User: How can a helical minibinder cover a site that mixes exposed hydrophobic side chains with charged ones, across both strands and helices? The target is NADH-quinone oxidoreductase from Coprothermobacter, possibly one domain of it.

Target sequence: MSLLPGVEQSKLQRYGLNGEGEREIVDVDVLKLLEFITDFKDVLRFITITAYPEEDRLFMQYHFSYGNWVCSLKLPVPEDKTVPSITPLLPAADWAEREIMDLFDIKFSNHPRPKRLIIPDDAKRGIYLDF

Starting binder, 63 residues: MKITKKQALKEMKKFHKEMEKIIEKTVKEGKSGDEMKEALQEAYANSEEYKKTIKQYQEQKKQ

Predicted complex (target, then binder):
Amino acid sequence: MSLLPGVEQSKLQRYGLNGEGEREIVDVDVLKLLEFITDFKDVLRFITITAYPEEDRLFMQYHFSYGNWVCSLKLPVPEDKTVPSITPLLPAADWAEREIMDLFDIKFSNHPRPKRLIIPDDAKRGIYLDF
Amino acid sequence: MKITKKQALKEMKKFHKEMEKIIEKTVKEGKSGDEMKEALQEAYANSEEYKKTIKQYQEQKKQ
């Protein structure tokens, strides 16, 4: 028995989640974070974002719940301290992102750039539309 | 007052442990929805010494 009625098990498995127990913590990169939000924004409750050092690196955790189950997505903060904002997909994240920005000097971009996109001259005129 | 990197890291780890304790407690009590969110927001709002220490450290780094 899934604790998450109406959630496909295949979607959970994309992220290494079982949907069992009281809490699961999984590692994500930026792409998986954004995919997770897209997959689950209508079924999971956003709780907040926390940030902390571990060893020699800064991490963020994005906390979501469904009933009594909590899912925490652990994201390593890149060296340039820029991560994508999830506020466009989840307006409730705005305050958490602003507090993290203030305390950790982390920047929240509107959209990540594509990983391997070579931008032609005409695409340069459309860069402002990618925000 | 001068805040060292070691002091800043100690405060960050201490606050993280506090947030983790809140999560663990509310999960154990079956309160993982709005009540957890409110408890975490309250802890953040009442963390004046932590926020002061971290902000001072960040300001020192900008010099």

Expert: It has to bury nonpolar surface while leaving polar groups with partners or access to water. All structures and outcomes here are computed predictions, untested by experiment. Each trial mutates the incumbent, the best binder so far.

User: In binder helix 1, H16 rests against target Y52. Loop residue S32 hydrogen-bonds to target S65 and G67 and touches N68. What is the net effect of H16M+S32D?

Expert: A large net loss in predicted binding. M16 touches target A51 and Y52, but D32 has no steady partner, and binder I54 and K55 leave target L103. Losing serine's hydrogen bonds may contribute, though neither mutation is isolated.

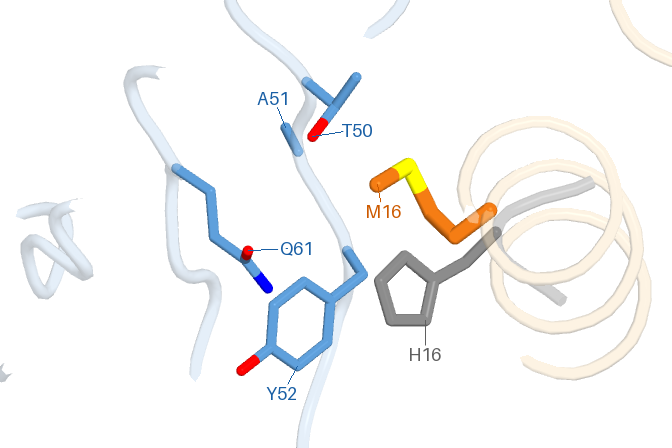
H16M beside target T50, A51, Y52 and Q61, with the old side chain gray, the new one orange and target residues blue. Dashes in these pictures mark polar contacts in a single prediction; the discussion ignores those that don't recur across predictions.

User: Binder E20 forms a salt bridge with target R23, and K55, in helix 3, leans on target L103. Does E20G+K55A make the binder stick better?

Expert: No, predicted binding is far worse, and no reliable pose emerges. Glycine removes the bridging charge and may loosen helix 1, while alanine offers less packing surface.

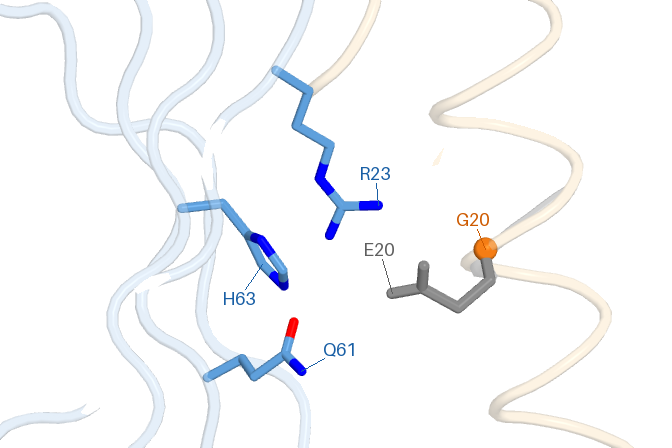
E20G laid onto the earlier design's pose, with target R23, Q61 and H63.

User: In helix 3, Y50 grazes target L103 and F104, and Q58 hydrogen-bonds to the L103 backbone. Does Y50A+Q58E improve affinity?

Expert: No, predicted affinity drops. A50 only brushes target L103, while E58 pairs with target K81 but sits near the acidic D105. The binder shifts, gaining some contacts but losing the bridge from its D34 to target R45. Repulsion and repositioning may outweigh the new pairing.

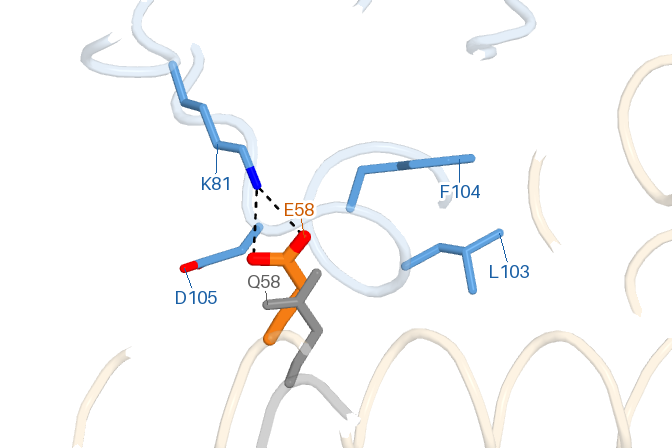
Q58E with target K81, L103, F104 and D105.

User: Binder I23, in helix 1, lies against target R23 and H63. L40, in helix 2, skims target I47 and T48. Does I23V+L40Q gain or lose affinity?

Expert: It loses a great deal of predicted affinity. In a shifted pose, V23 meets target I47 and H63, and Q40 hydrogen-bonds to target T48 and the I49 backbone while touching W95. The bridge to target R45 breaks again. The new bonds may not repay the cost of burying an amide and moving the binder.

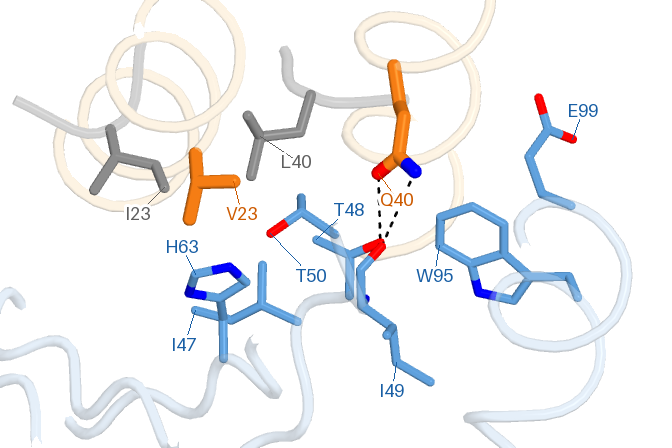
I23V+L40Q with target I47, T48, I49, T50, H63, W95 and E99.

User: V27, late in helix 1, contacts target E22 and V70, and K37, in helix 2, contacts target I47. What is the expected effect of V27L+K37M?

Expert: It is expected to enhance binding, and this variant becomes the incumbent. L27 keeps both partners and also reaches target N68, while M37 stays on target I47. Helix 3 gains packing on target L103 and F104, although its Q58 hydrogen bond goes. Leucine's reach and an uncharged neighbor for I47 could each help.

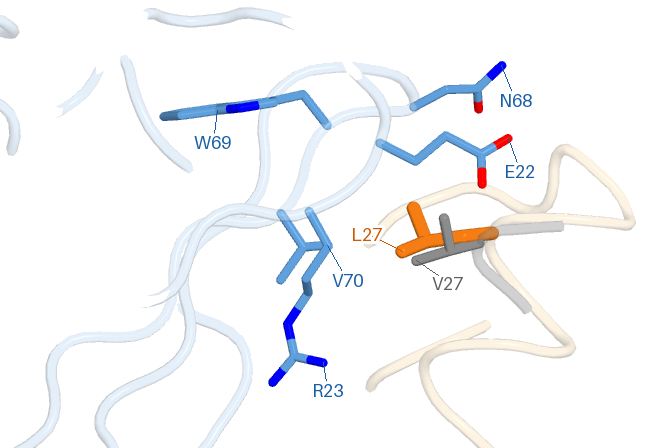
V27L with target E22, R23, N68, W69 and V70.

User: D34, in helix 2, bridges to target R45, and K51, in helix 3, touches target L103. Does D34A+K51N bind better or worse than the incumbent?

Expert: Far worse, by prediction, and the binder cannot be placed with confidence. Losing the salt bridge is one plausible cause, and shortening the lysine is another.

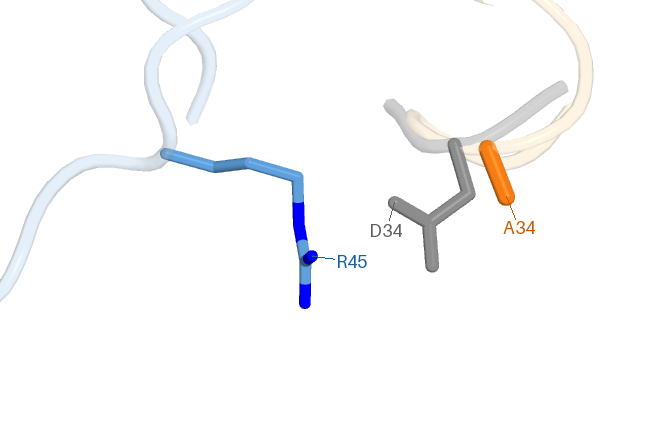
D34A laid onto the earlier design's pose, with target R45.

User: Binder E20 pairs with target R23, while T53, in helix 3, has no steady partner. What is the net effect of E20D+T53V?

Expert: A net loss in predicted binding. D20 keeps the salt bridge and V53 remains without a partner, so the contacts do not explain the decline.

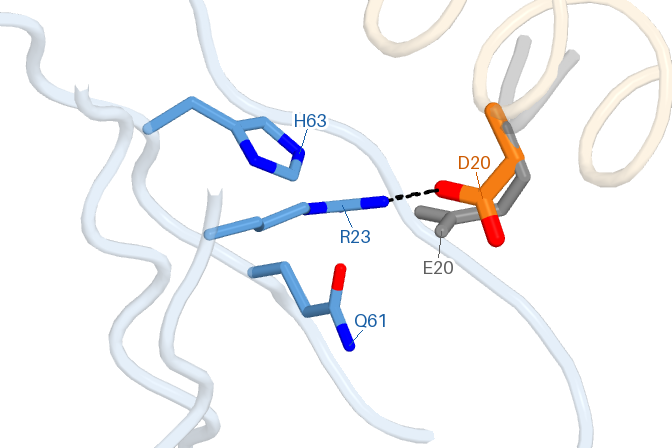
E20D with target R23, Q61 and H63.

User: In helix 2, D34 bridges to target R45 and Q41 rests on target W95. Does D34E+Q41V make the binder stick better?

Expert: No, modelled binding is worse. V41 still meets target W95, but E34 hardly touches R45. Binder Y44 gains a hydrogen bond to the target I49 backbone, while L27 loses target N68. The longer acid may be poorly positioned for the bridge, and valine is less comfortable in a helix.

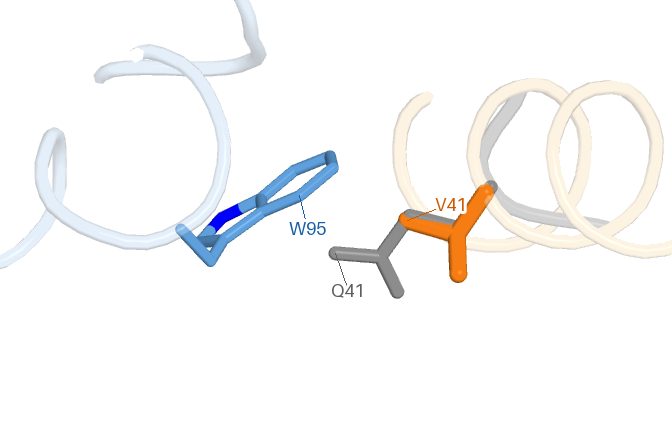
Q41V with target W95.

User: L9, in helix 1, sits on target P53, and L40 lightly touches target I47 and T48. Does L9E+L40A improve affinity?

Expert: Yes, predicted affinity improves, and both mutations join the incumbent. A40 settles against target T48, and E9 keeps target P53 despite the like charge of D56 nearby. Binder K5 now bridges to D56, and binder H16 hydrogen-bonds to target T50 and touches Q61, though some packing on R23 and V70 is lost. A smaller residue at 40 may let the helices seat better on the strands.

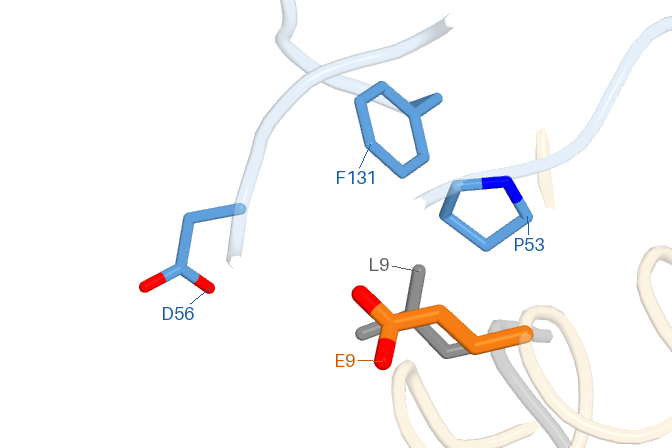
L9E with target P53, D56 and F131.

User: Binder L27 contacts target E22, N68 and V70, and its neighbor K28 just brushes E22. Does L27Y+K28Y gain or lose affinity?

Expert: It loses heavily in computed affinity. Y27 keeps those partners, adds target W69 and hydrogen-bonds to the N68 backbone. Y28 finds no steady partner, and binder I23 loses target V70. The ring at 27 may disturb nearby packing, but the contacts scarcely explain so large a loss.

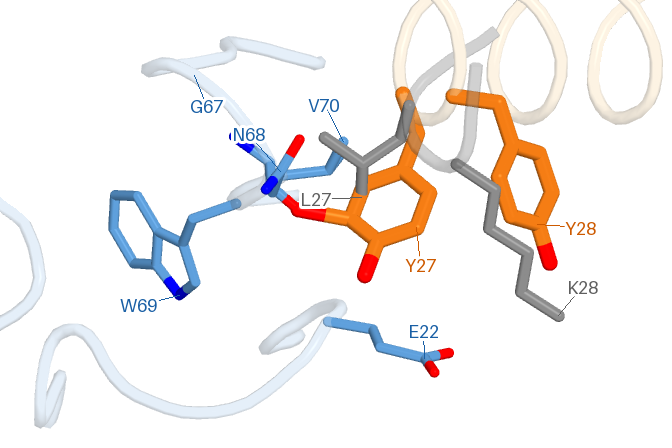
L27Y+K28Y with target E22, G67, N68, W69 and V70.

User: G33, at the start of helix 2, grazes target R45, F46 and S65. I54, in helix 3, rests on target L103. What is the expected effect of G33Y+I54V?

Expert: It is expected to diminish binding sharply, with no dependable pose. Tyrosine probably lacks room where glycine approaches the strands, though trimming I54 may also cost packing.

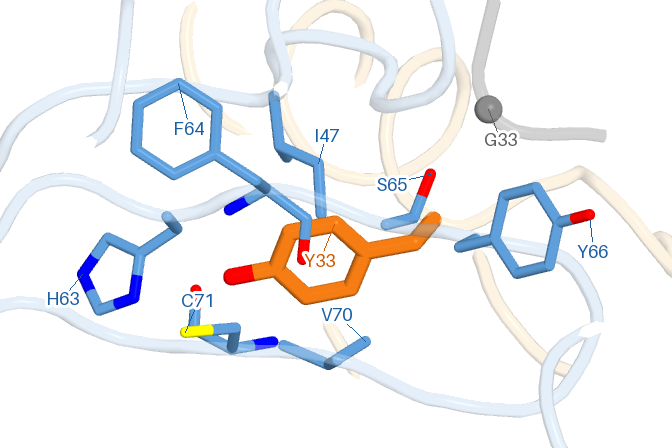
G33Y laid onto the earlier design's pose, with target I47, H63, F64, S65, Y66, V70 and C71.

User: Binder A40 sits against target T48, while Y57, in helix 3, makes no lasting contact. Does A40M+Y57S bind better or worse than the incumbent?

Expert: Far worse in the prediction. M40 still touches target T48, and S57 has no partner. Some packing on target R23, R45 and V70 appears, but the contacts that binder K5 and H16 gained with L9E+L40A vanish. That reversal suggests bulk at 40 alters how helix 1 sits, although Y57S may share the blame.

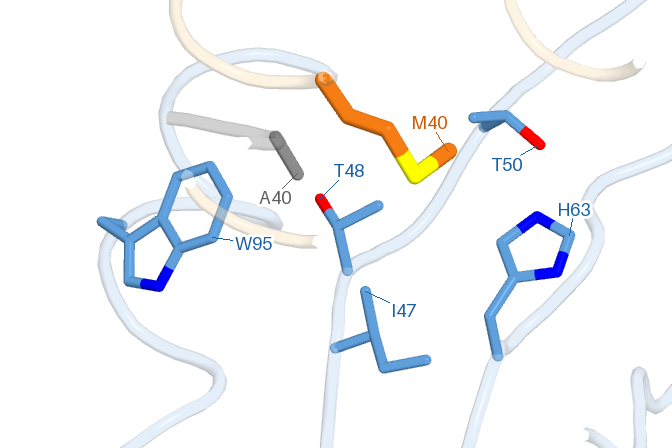
A40M with target I47, T48, T50, H63 and W95.

User: Binder H16 hydrogen-bonds to target T50 and nestles among T50, Y52 and Q61. Binder K28 skims target E22. What is the net effect of H16S+K28S?

Expert: A large net loss in predicted binding, and the pose is uncertain. Since K28 contributes little contact, the likelier cause is that serine cannot replace histidine's combination of ring packing and hydrogen bonding.

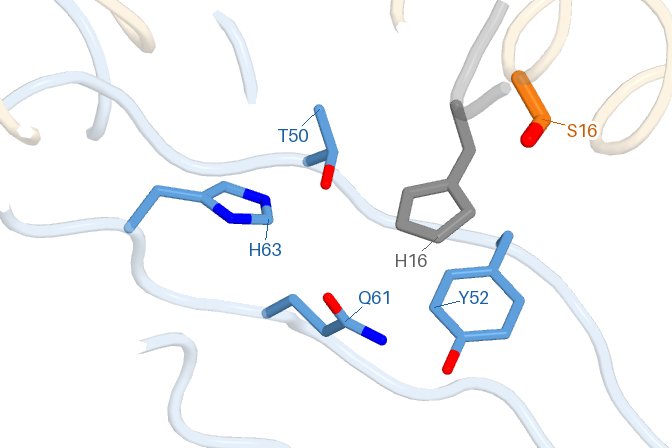
H16S laid onto the earlier design's pose, with target T50, Y52, Q61 and H63.

User: Binder E9 touches target P53 near D56, and binder Y57 has no steady partner. Does E9L+Y57F make the binder stick better?

Expert: No, predicted binding stays roughly where it is, so the incumbent remains. L9 contacts target P53 and L129, and F57 reaches target F131. Restoring leucine with little effect hints that L40A drives the earlier gain, unless Y57F masks a difference.

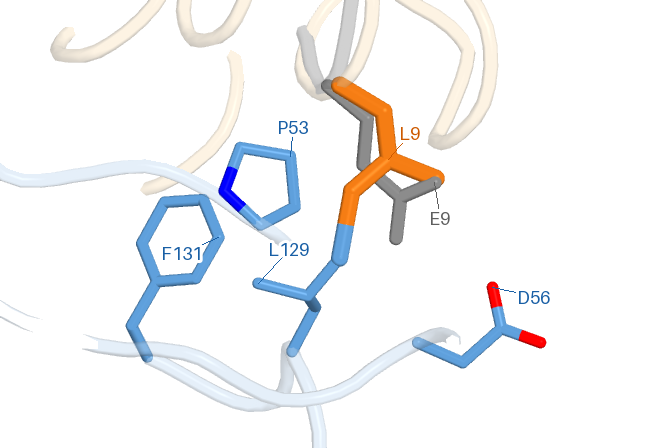
E9L with target P53, D56, L129 and F131.

User: In helix 1, K5 bridges to target D56, and L27 contacts target E22, N68 and V70. Does K5A+L27Y improve affinity?

Expert: No, predicted affinity drops steeply. A5 merely brushes target P53, and Y27 retains only target N68. Binder H16 loses target Q61, and binder K51 loses a salt bridge to target E99. A second setback with Y27 suggests the ring fits poorly, but removing K5's charge could matter too.

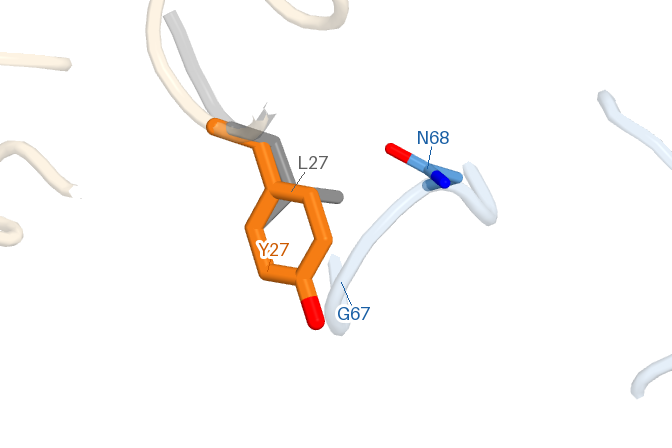
L27Y with target G67 and N68, the old binder laid onto the new pose.

User: In the incumbent, E24 of helix 1 makes only glancing contact with target R23, as D34 does with target R45. Does E24D+D34N gain or lose affinity?

Expert: Neither; predicted affinity is about unchanged, and the incumbent stays. D24 bridges to target R23 as binder E20 loses its packing there, possibly an even trade. N34 hydrogen-bonds to target R45, suggesting that a short polar side chain can serve without a charge.

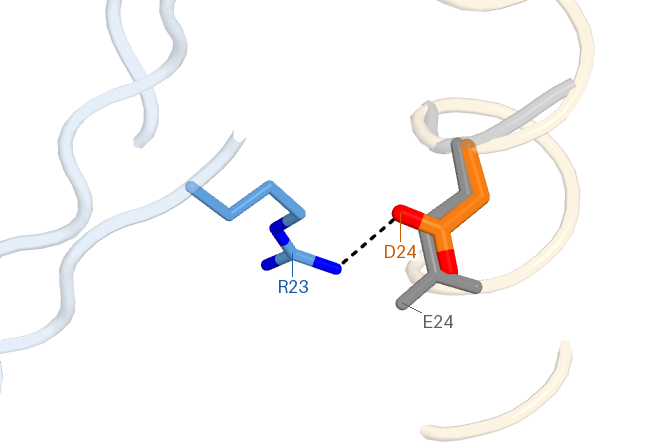
E24D with target R23.

User: Which design is best overall, and what does this target want from a binder?

Expert: The best carries L9E+V27L+K37M+L40A. It is predicted to bind far better than the start, with a confidently modelled interface.

Its sequence: MKITKKQAEKEMKKFHKEMEKIIEKTLKEGKSGDEMMEAAQEAYANSEEYKKTIKQYQEQKKQ

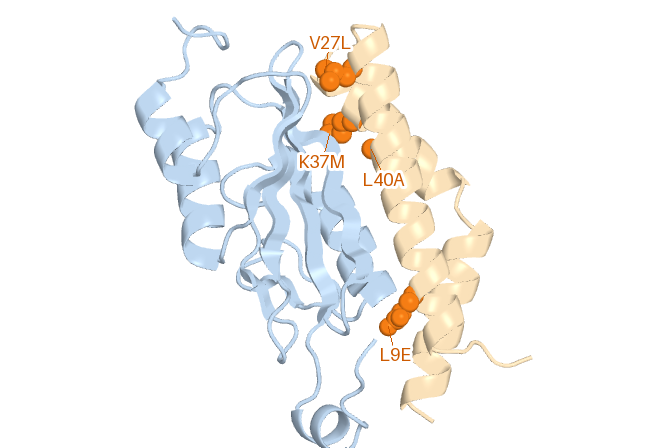
The whole final complex, with the target pale blue, the binder pale orange and side chains that differ from the start as orange spheres.

Because mutations come in pairs, preferences at single positions are inferences. Along binder helix 1, the predictions favor histidine at 16 against target T50, Y52 and Q61, within a nonpolar stripe of M12, M19, I23 and L27 running from target P53 to V70. Binder K5 and E20 supply opposite charges for target D56 and R23.

In helix 2, they favor small residues at 33 and 40, methionines at 36 and 37 over target I47, and aspartate or asparagine at 34 near target R45. Binder Q41 and Y44 cover target W95. In helix 3, K51, I54, K55 and Q58 surround target L103, with K51 also pairing with target E99.

Binder position 9 appears tolerant. The predictions argue against tyrosine at 27 or 33, long side chains at 40, and giving up H16, E20 or the loop's hydrogen-bonding S32. They favor a binder that seats well across the whole site, since added local contacts often accompany weaker predicted binding.